# Design review: a minibinder against a tail fiber assembly protein

The target is a tail fiber assembly protein.

Target sequence: MKTYTHFKKYIPVEKKHGDNVLYLLSDEGVDWYDCQNEFRQDTLKVQYSDDGYIAQASYDVTLLVPYGYSVSELEHDGDEDEVVGKIYDGSKISDYVESTDEKIKRLSSEHQELRTVAINELNNIKMAIDLEVATDYEIELFPKLKAYVLELSSLTTSEFSKKKFSFPVKPV

Starting binder sequence: MEITFSDGTRARVRRLRNKPHEKDMVTLSLPFKEDGGGIAAVALVASDATDEEIEELAREIFDAL

The two are predicted to dock like this:
Amino acid sequence: MKTYTHFKKYIPVEKKHGDNVLYLLSDEGVDWYDCQNEFRQDTLKVQYSDDGYIAQASYDVTLLVPYGYSVSELEHDGDEDEVVGKIYDGSKISDYVESTDEKIKRLSSEHQELRTVAINELNNIKMAIDLEVATDYEIELFPKLKAYVLELSSLTTSEFSKKKFSFPVKPV
Amino acid sequence: MEITFSDGTRARVRRLRNKPHEKDMVTLSLPFKEDGGGIAAVALVASDATDEEIEELAREIFDAL
């Protein structure tokens, strides 16, 4: 069972496949195109990051693009996509578990997006009110949207770490 | 997906999904022999990028090669 680690871009001495090809070299000193024939056809090839996250898997090794990844072949009996998104530790595959820090990062990103959308809508309605062209709907929505933005602004990362956290519902 | 460029070149364009909070990778592969193709380029895209946006990106990358 073959494993090649940490493929990265390099310039080979001989560009066997031309100038417009991305050449990759593993830490073991092996060219990606040269090593493809060393894999068994009946194994599942997985490309994974340093923390083991499997970004792609294929029985056809030529479909992988291991730029910034390691590649291992595994005995597998099933669909290629069954392992994508799981963690490979060098011997076994396990489920990906989002860490508390990853969860906070994800929810902080969503928080910023929700705030940006709501503030833009609030500013557009304020402009319509100031220009005396706002609809009755917009006039009624404005204080609700203002309260929603204030509620979003009160959220902290401590709330994001809670198991049952959900964002407030945007008013309509 | 397969894309035919204005000069008749055919290419394989694929999206590689990453973790939920990370950008995805788009790969452009060109045929260089009867037994497959080589990786011509890689790029990062937002996780919500559409197939149409990815095709447009692939065409821009190819034009720059």

All structures and binding effects described here are computed, and only experiments could confirm them.

## R17→K

With R17→K, the variant ranks about level with the starting design, which remains the reference, the best design so far. Binder R17 sits in a loop and only grazes target Y53 and A55, while lysine grazes A55 alone. The edit keeps a long, positively charged side chain at a lightly engaged position, which probably explains why it matters so little.

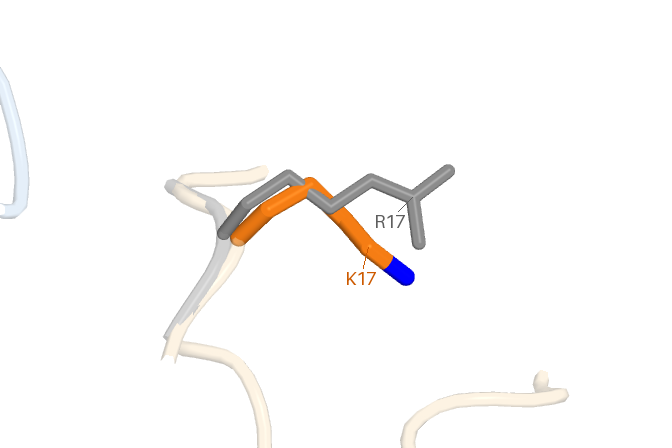
R17→K, with the old side chain in gray and the new one in orange; target residues are blue in close-ups, though none is near enough to be drawn here. Throughout, dashed lines are the polar contacts of just the one model drawn; only those that persist from model to model count as bonds in the text.

## K19→Y

K19→Y is predicted to weaken binding greatly. In the reference, this binder loop lysine forms salt bridges with target D51 and E102 and lies against target Y53 and Y96. The variant cannot be placed reliably on the target, so its contacts are unknown. A rigid, neutral ring is likely a poor substitute for a flexible chain that brings a positive charge to the acidic pair. K19 stays.

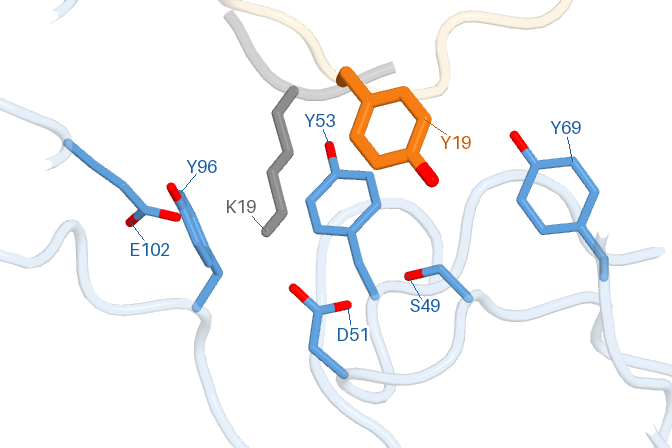
K19→Y, with the variant laid onto the reference pose beside target S49, D51, Y53, Y69, Y96 and E102.

## G37→N

The G37→N variant comes out ahead. Glycine at this position in the binder's fourth strand has no lasting contact with the target, whereas asparagine hydrogen-bonds to both the backbone and the side chain of target T62. An amide can donate and accept hydrogen bonds, and its match with this polar spot on a target loop is the likely source of the gain. This variant becomes the reference.

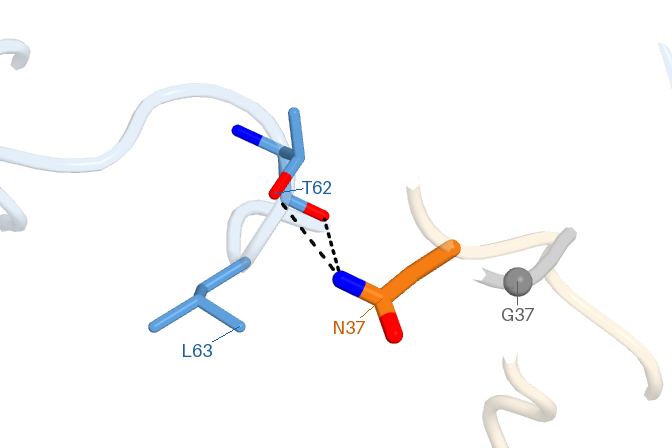
G37→N, shown with target T62 and L63.

## A40→S

A40→S ranks worse than the new reference. Alanine, also in the binder's fourth strand, brushes target N20, and serine turns that contact into a hydrogen bond to the N20 backbone. Meanwhile, binder N37 loses its bond to the side chain of target T62. The new bond may shift the strand at the expense of a more useful one, so an added interaction is best judged together with its neighbors. The edit is dropped.

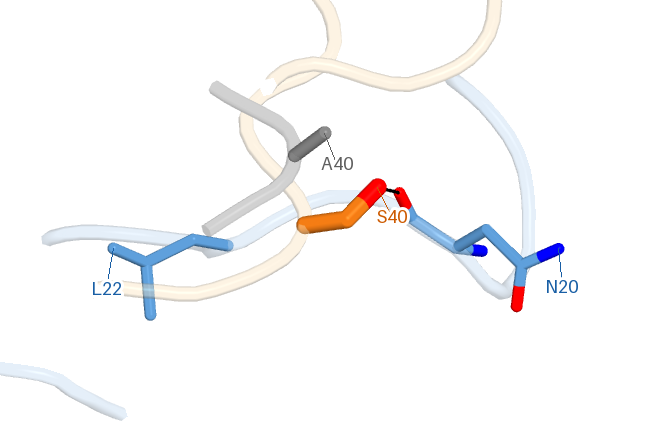
A40→S, shown with target N20 and L22.

## K19→R

The K19→R variant is expected to be a weaker binder. Arginine reproduces the lysine's salt bridges to target D51 and E102 and its packing against target Y53 and Y96, but nearby binder H21 loses contact with target R106. One reading is that the broader guanidinium group nudges the loop out of its preferred position. Positive charge alone appears insufficient here, and the reference keeps lysine.

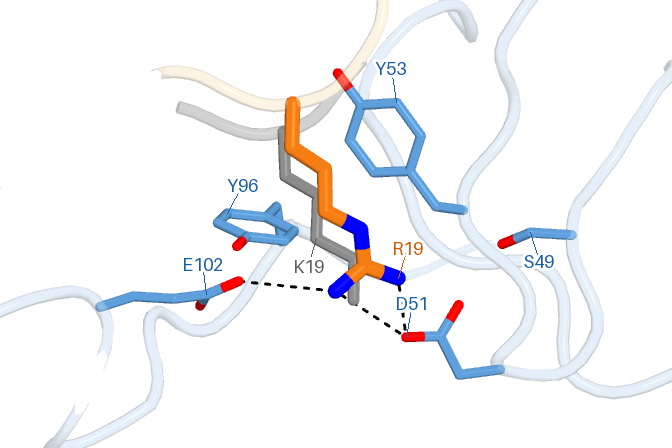
K19→R among target S49, D51, Y53, Y96 and E102.

## V42→F

V42→F comes out behind in the prediction. From the binder's fourth strand, valine and phenylalanine both rest against target L22 and Y67. The larger ring finds no new partner and may be harder to accommodate, though the contacts do not reveal why it does worse. Valine is retained.

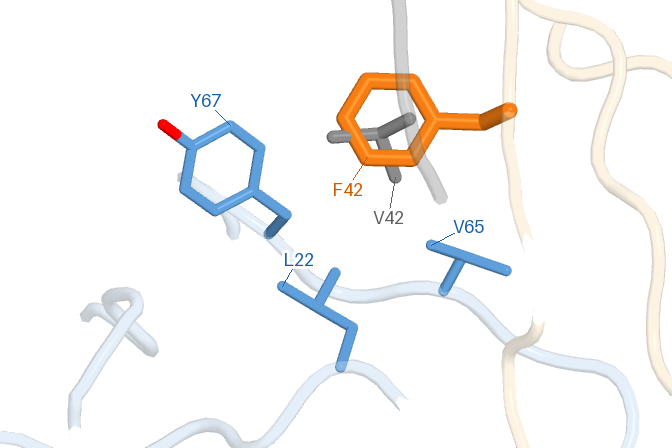
V42→F beside target L22, V65 and Y67.

## P20→D

P20→D is predicted to weaken binding and is not carried forward. The binder's loop proline lightly touches target Y96 and R106, while aspartate makes no consistent contact. Binder E22 gains a salt bridge to target K105, but hydrogen bonds disappear between the binder N18 backbone and target Y53, and between binder N37 and the target T62 side chain. Proline restricts the backbone, so its value may lie in shaping the loop for its neighbors.

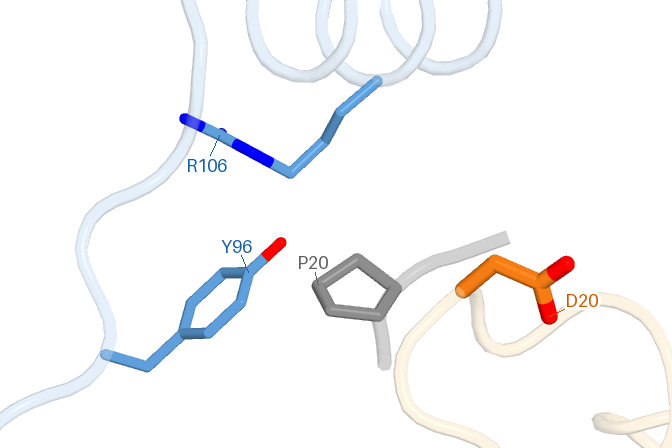
P20→D, shown with target Y96 and R106.

## L16→Y

The L16→Y variant ranks far worse. Leucine, in the binder's second strand, lies against target Q56. Tyrosine keeps that contact, reaches target V65 and hydrogen-bonds to the backbone of target L63, and binder M25 also gains contact with V65.

The losses are spread widely: binder R12 leaves target L63, binder F32 leaves target H17, and the binder N18 backbone no longer bonds to target Y53. This suggests that the bulky ring makes its local contacts by disturbing how the whole binder sits. The reference is unchanged.

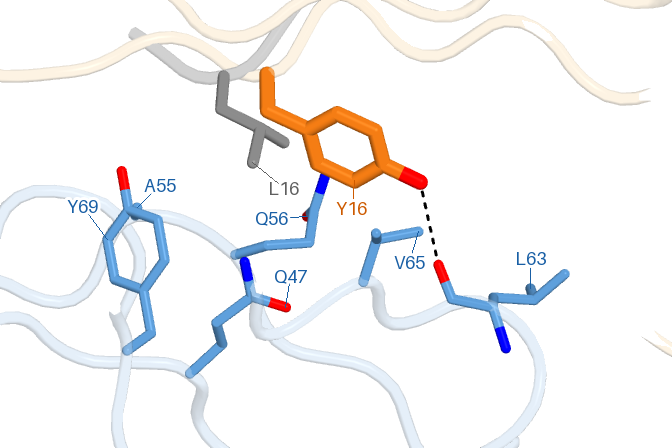
L16→Y among target Q47, A55, Q56, L63, V65 and Y69.

## T27→L

T27→L is expected to give a much weaker binder and is set aside. Threonine, in the binder's third strand, sits against target V65. The leucine variant has no dependable bound arrangement from which to read new contacts. Although a hydrophobic residue seems a natural partner for valine, the position may depend on threonine's particular combination of compact shape and a hydroxyl group.

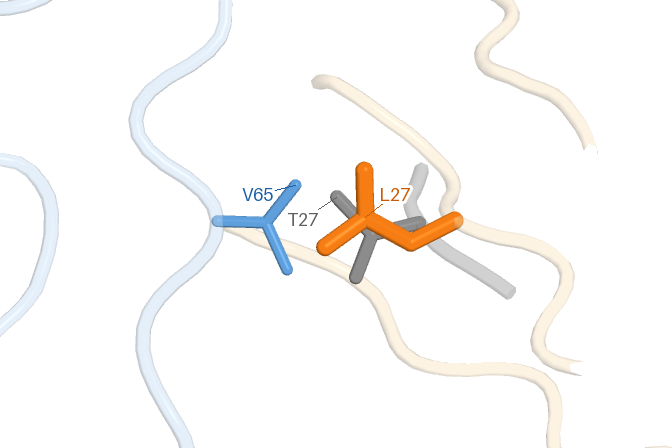
T27→L next to target V65.

## D35→R

D35→R is predicted to strengthen binding. Neither aspartate nor arginine holds a steady target contact from this binder loop in this comparison, so direct interactions do not explain the gain. Replacing a negative charge with a positive one might suit the neighborhood of target D60, but that is conjecture. The reference now carries both G37→N and D35→R.

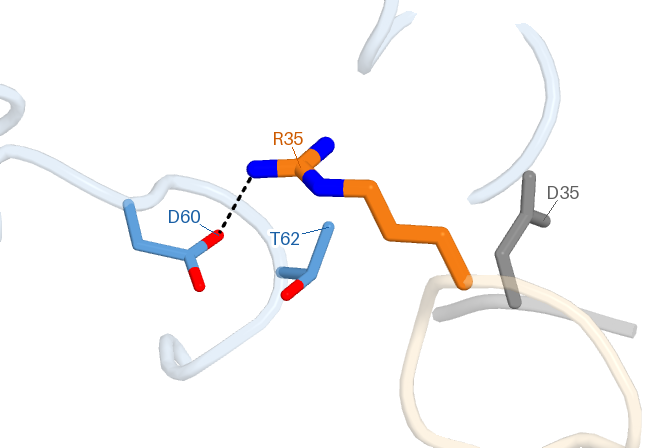
D35→R, shown with target D60 and T62.

## A41→L

With A41→L, the design falls behind the reference. Alanine in the binder's fourth strand makes glancing contact with target L22, and leucine, despite its size, has no persistent target partner. The extra hydrophobic bulk adds no packing across the interface, though the cause of the decline is unclear. Alanine stays.

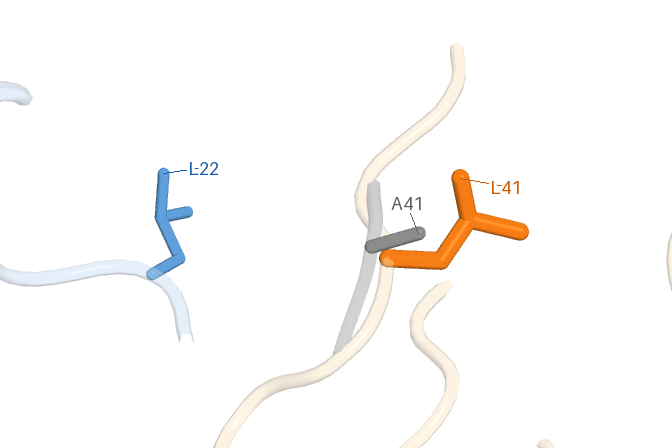
A41→L next to target L22.

## N37→I

N37→I comes out far behind. Isoleucine's side chain cannot form the hydrogen bonds that binder N37 makes with target T62, and it only skims T62 and its neighbor L63. Binder M25 gains contact with target Y67, but binder R12 separates from target L63, binder I39 separates from target L24, and the binder N18 backbone loses its bond to target Y53.

Asparagine has now outranked both glycine and isoleucine, which suggests that its polar bonds matter more than simply filling the space. It remains in the reference.

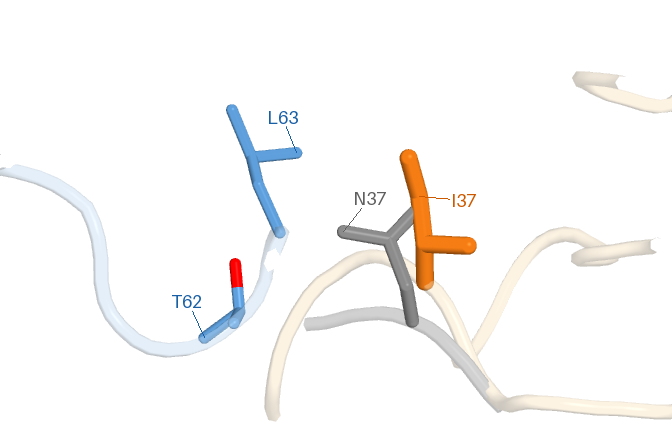
N37→I, shown with target T62 and L63.

## K19→L

K19→L ranks worse. Leucine still lies against target Y53, but gives up target Y96 and the salt bridges to target D51 and E102. Along the binder loop, the backbone hydrogen bond to Y53 passes from N18 to R17, and H21 loses its contacts with target K105 and R106.

Taken with the tyrosine and arginine variants, this suggests that the site favors a positive charge on a slender chain. Lysine offers both and is kept.

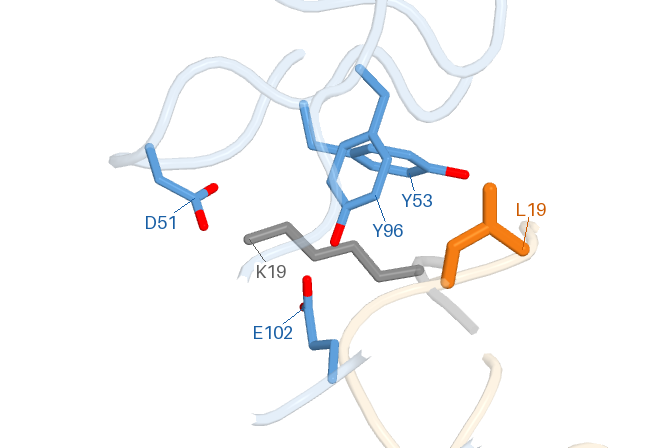
K19→L among target D51, Y53, Y96 and E102.

## L16→A

The L16→A variant is expected to be a stronger binder. Where leucine rests against target Q56, alanine contacts both A55 and Q56. Other binder residues gain as well: R17 forms a backbone-to-backbone hydrogen bond with target A55, R14 settles against target L63, and M25 reaches target V65.

A smaller side chain plausibly lets the second strand approach the target more closely, which also fits the poor showing of tyrosine here. L16→A joins G37→N and D35→R in the reference.

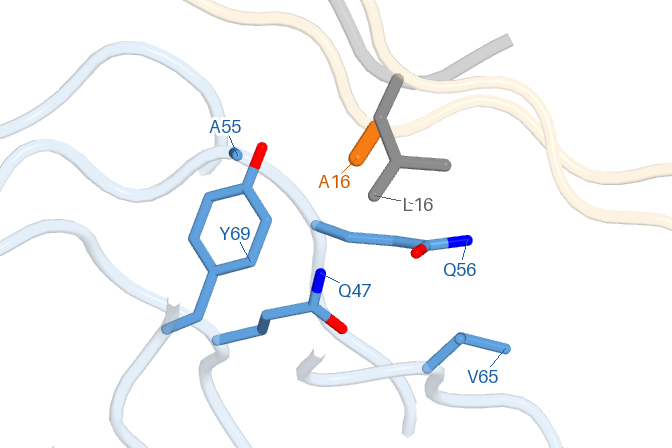
L16→A among target Q47, A55, Q56, V65 and Y69.

## R15→E

Predicted binding weakens with R15→E. Arginine, in the binder's second strand, has only marginal contact with target A55 and Q56, while the glutamate residue hydrogen-bonds to Q56 through its own backbone. These contacts do not account for the decline. The charge reversal may be unfavorable at longer range or within the binder itself. The reference keeps R15.

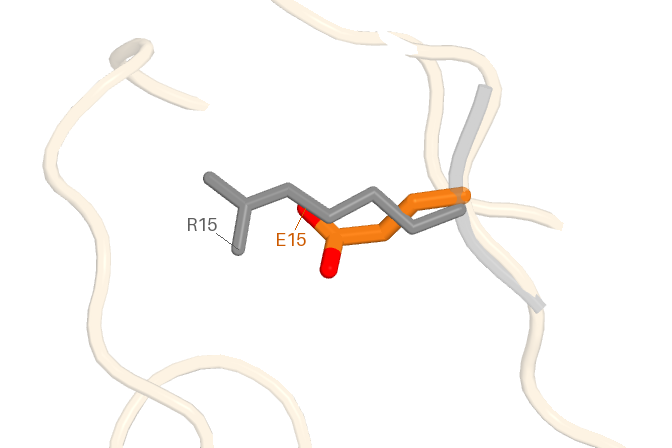
R15→E, with no target residue near enough to be drawn.

## T27→V

T27→V ranks far worse and is discarded. Valine touches target V65 as threonine does, and binder F32 gains contact with target V21. However, binder M25 comes away from V65, and binder N37 loses its hydrogen bonds to the backbone and side chain of target T62.

Valine is nearly the same size and shape as threonine, with a methyl in place of the hydroxyl, so bulk alone cannot explain both this result and that of leucine. The hydroxyl may help set the local geometry, although it shows no hydrogen bond to the target.

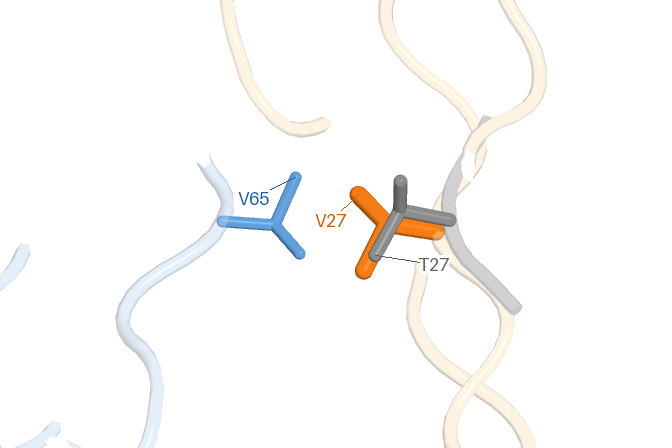
T27→V next to target V65.

## N18→I

N18→I is predicted to weaken binding sharply. In the reference, this binder loop asparagine hydrogen-bonds to target Y69. The variant's placement on the target is too uncertain to assign contacts. Isoleucine lacks the amide needed for that bond, and its branching near the backbone may also suit the loop poorly. N18 is retained.

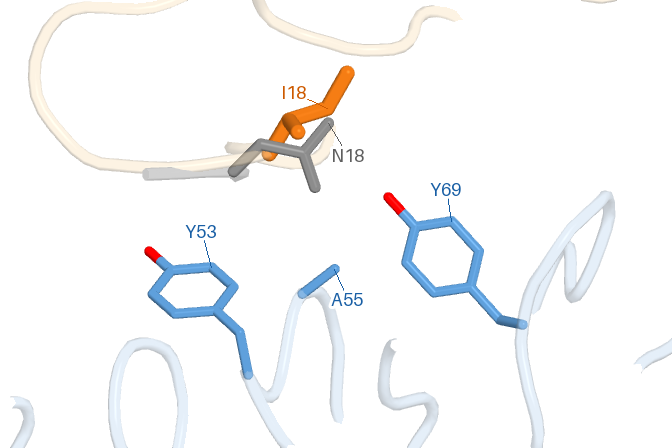
N18→I, shown with target Y53, A55 and Y69.

## The design with L16→A, D35→R and G37→N

The best design overall combines L16→A, D35→R and G37→N. It ranks far better than the starting design, and its interface is predicted with confidence.

Final binder sequence: MEITFSDGTRARVRRARNKPHEKDMVTLSLPFKERGNGIAAVALVASDATDEEIEELAREIFDAL

In this model, binder R35 hydrogen-bonds to the target's own N37 and lies against target T62. These contacts are not steady when D35→R is first introduced, so they cannot be assumed to explain that earlier gain.

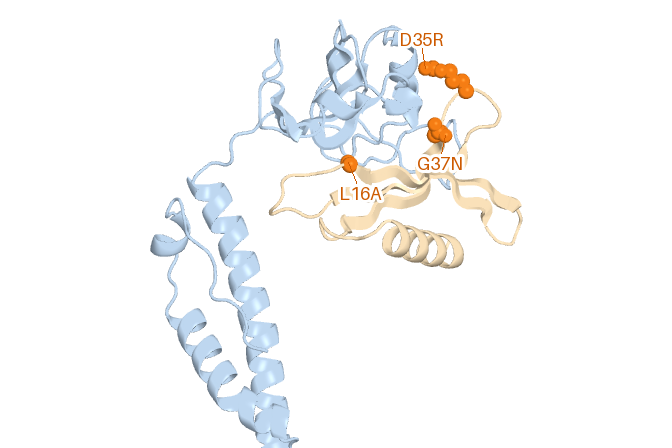
The whole final complex, with the target in pale blue, the binder in pale orange and the side chains that differ from the start as orange spheres.

## What the predictions favor against this target

In the binder loop that meets target D51, Y53, Y96 and E102, the predictions favor lysine at 19 over arginine, leucine or tyrosine. Beside it they favor asparagine at 18, bonding to target Y69, and proline at 20, probably for loop shape. Binder H21 extends this patch across target E102, K105 and R106.

Along the binder's strands, the preference is for modest side chains and well-placed polar groups. Alanine at 16 fits against target A55 and Q56, threonine at 27 meets target V65, asparagine at 37 bonds to target T62, and valine at 42 rests on target Y67. Arginine is preferred to the acidic residue compared with it at binder position 15 and at loop position 35, for reasons that remain uncertain.

Other binder residues carry much of the modelled interface, although, like H21, they have not been varied. I39 pairs its backbone with target L22, bonds to target Y33 and nestles among L22, L24, Y33 and V65. Binder M25 covers target V65, Y67 and Y69, binder F32 meets target H17 and Y33, and binder R12 and R14 engage target L63.

The predictions argue against added bulk at binder positions 16, 41 and 42, hydrophobic replacements at 18, 19, 27 and 37, and serine at 40. They favor edits that preserve the surrounding interactions, since several variants gain a contact in one place, lose others elsewhere and come out behind.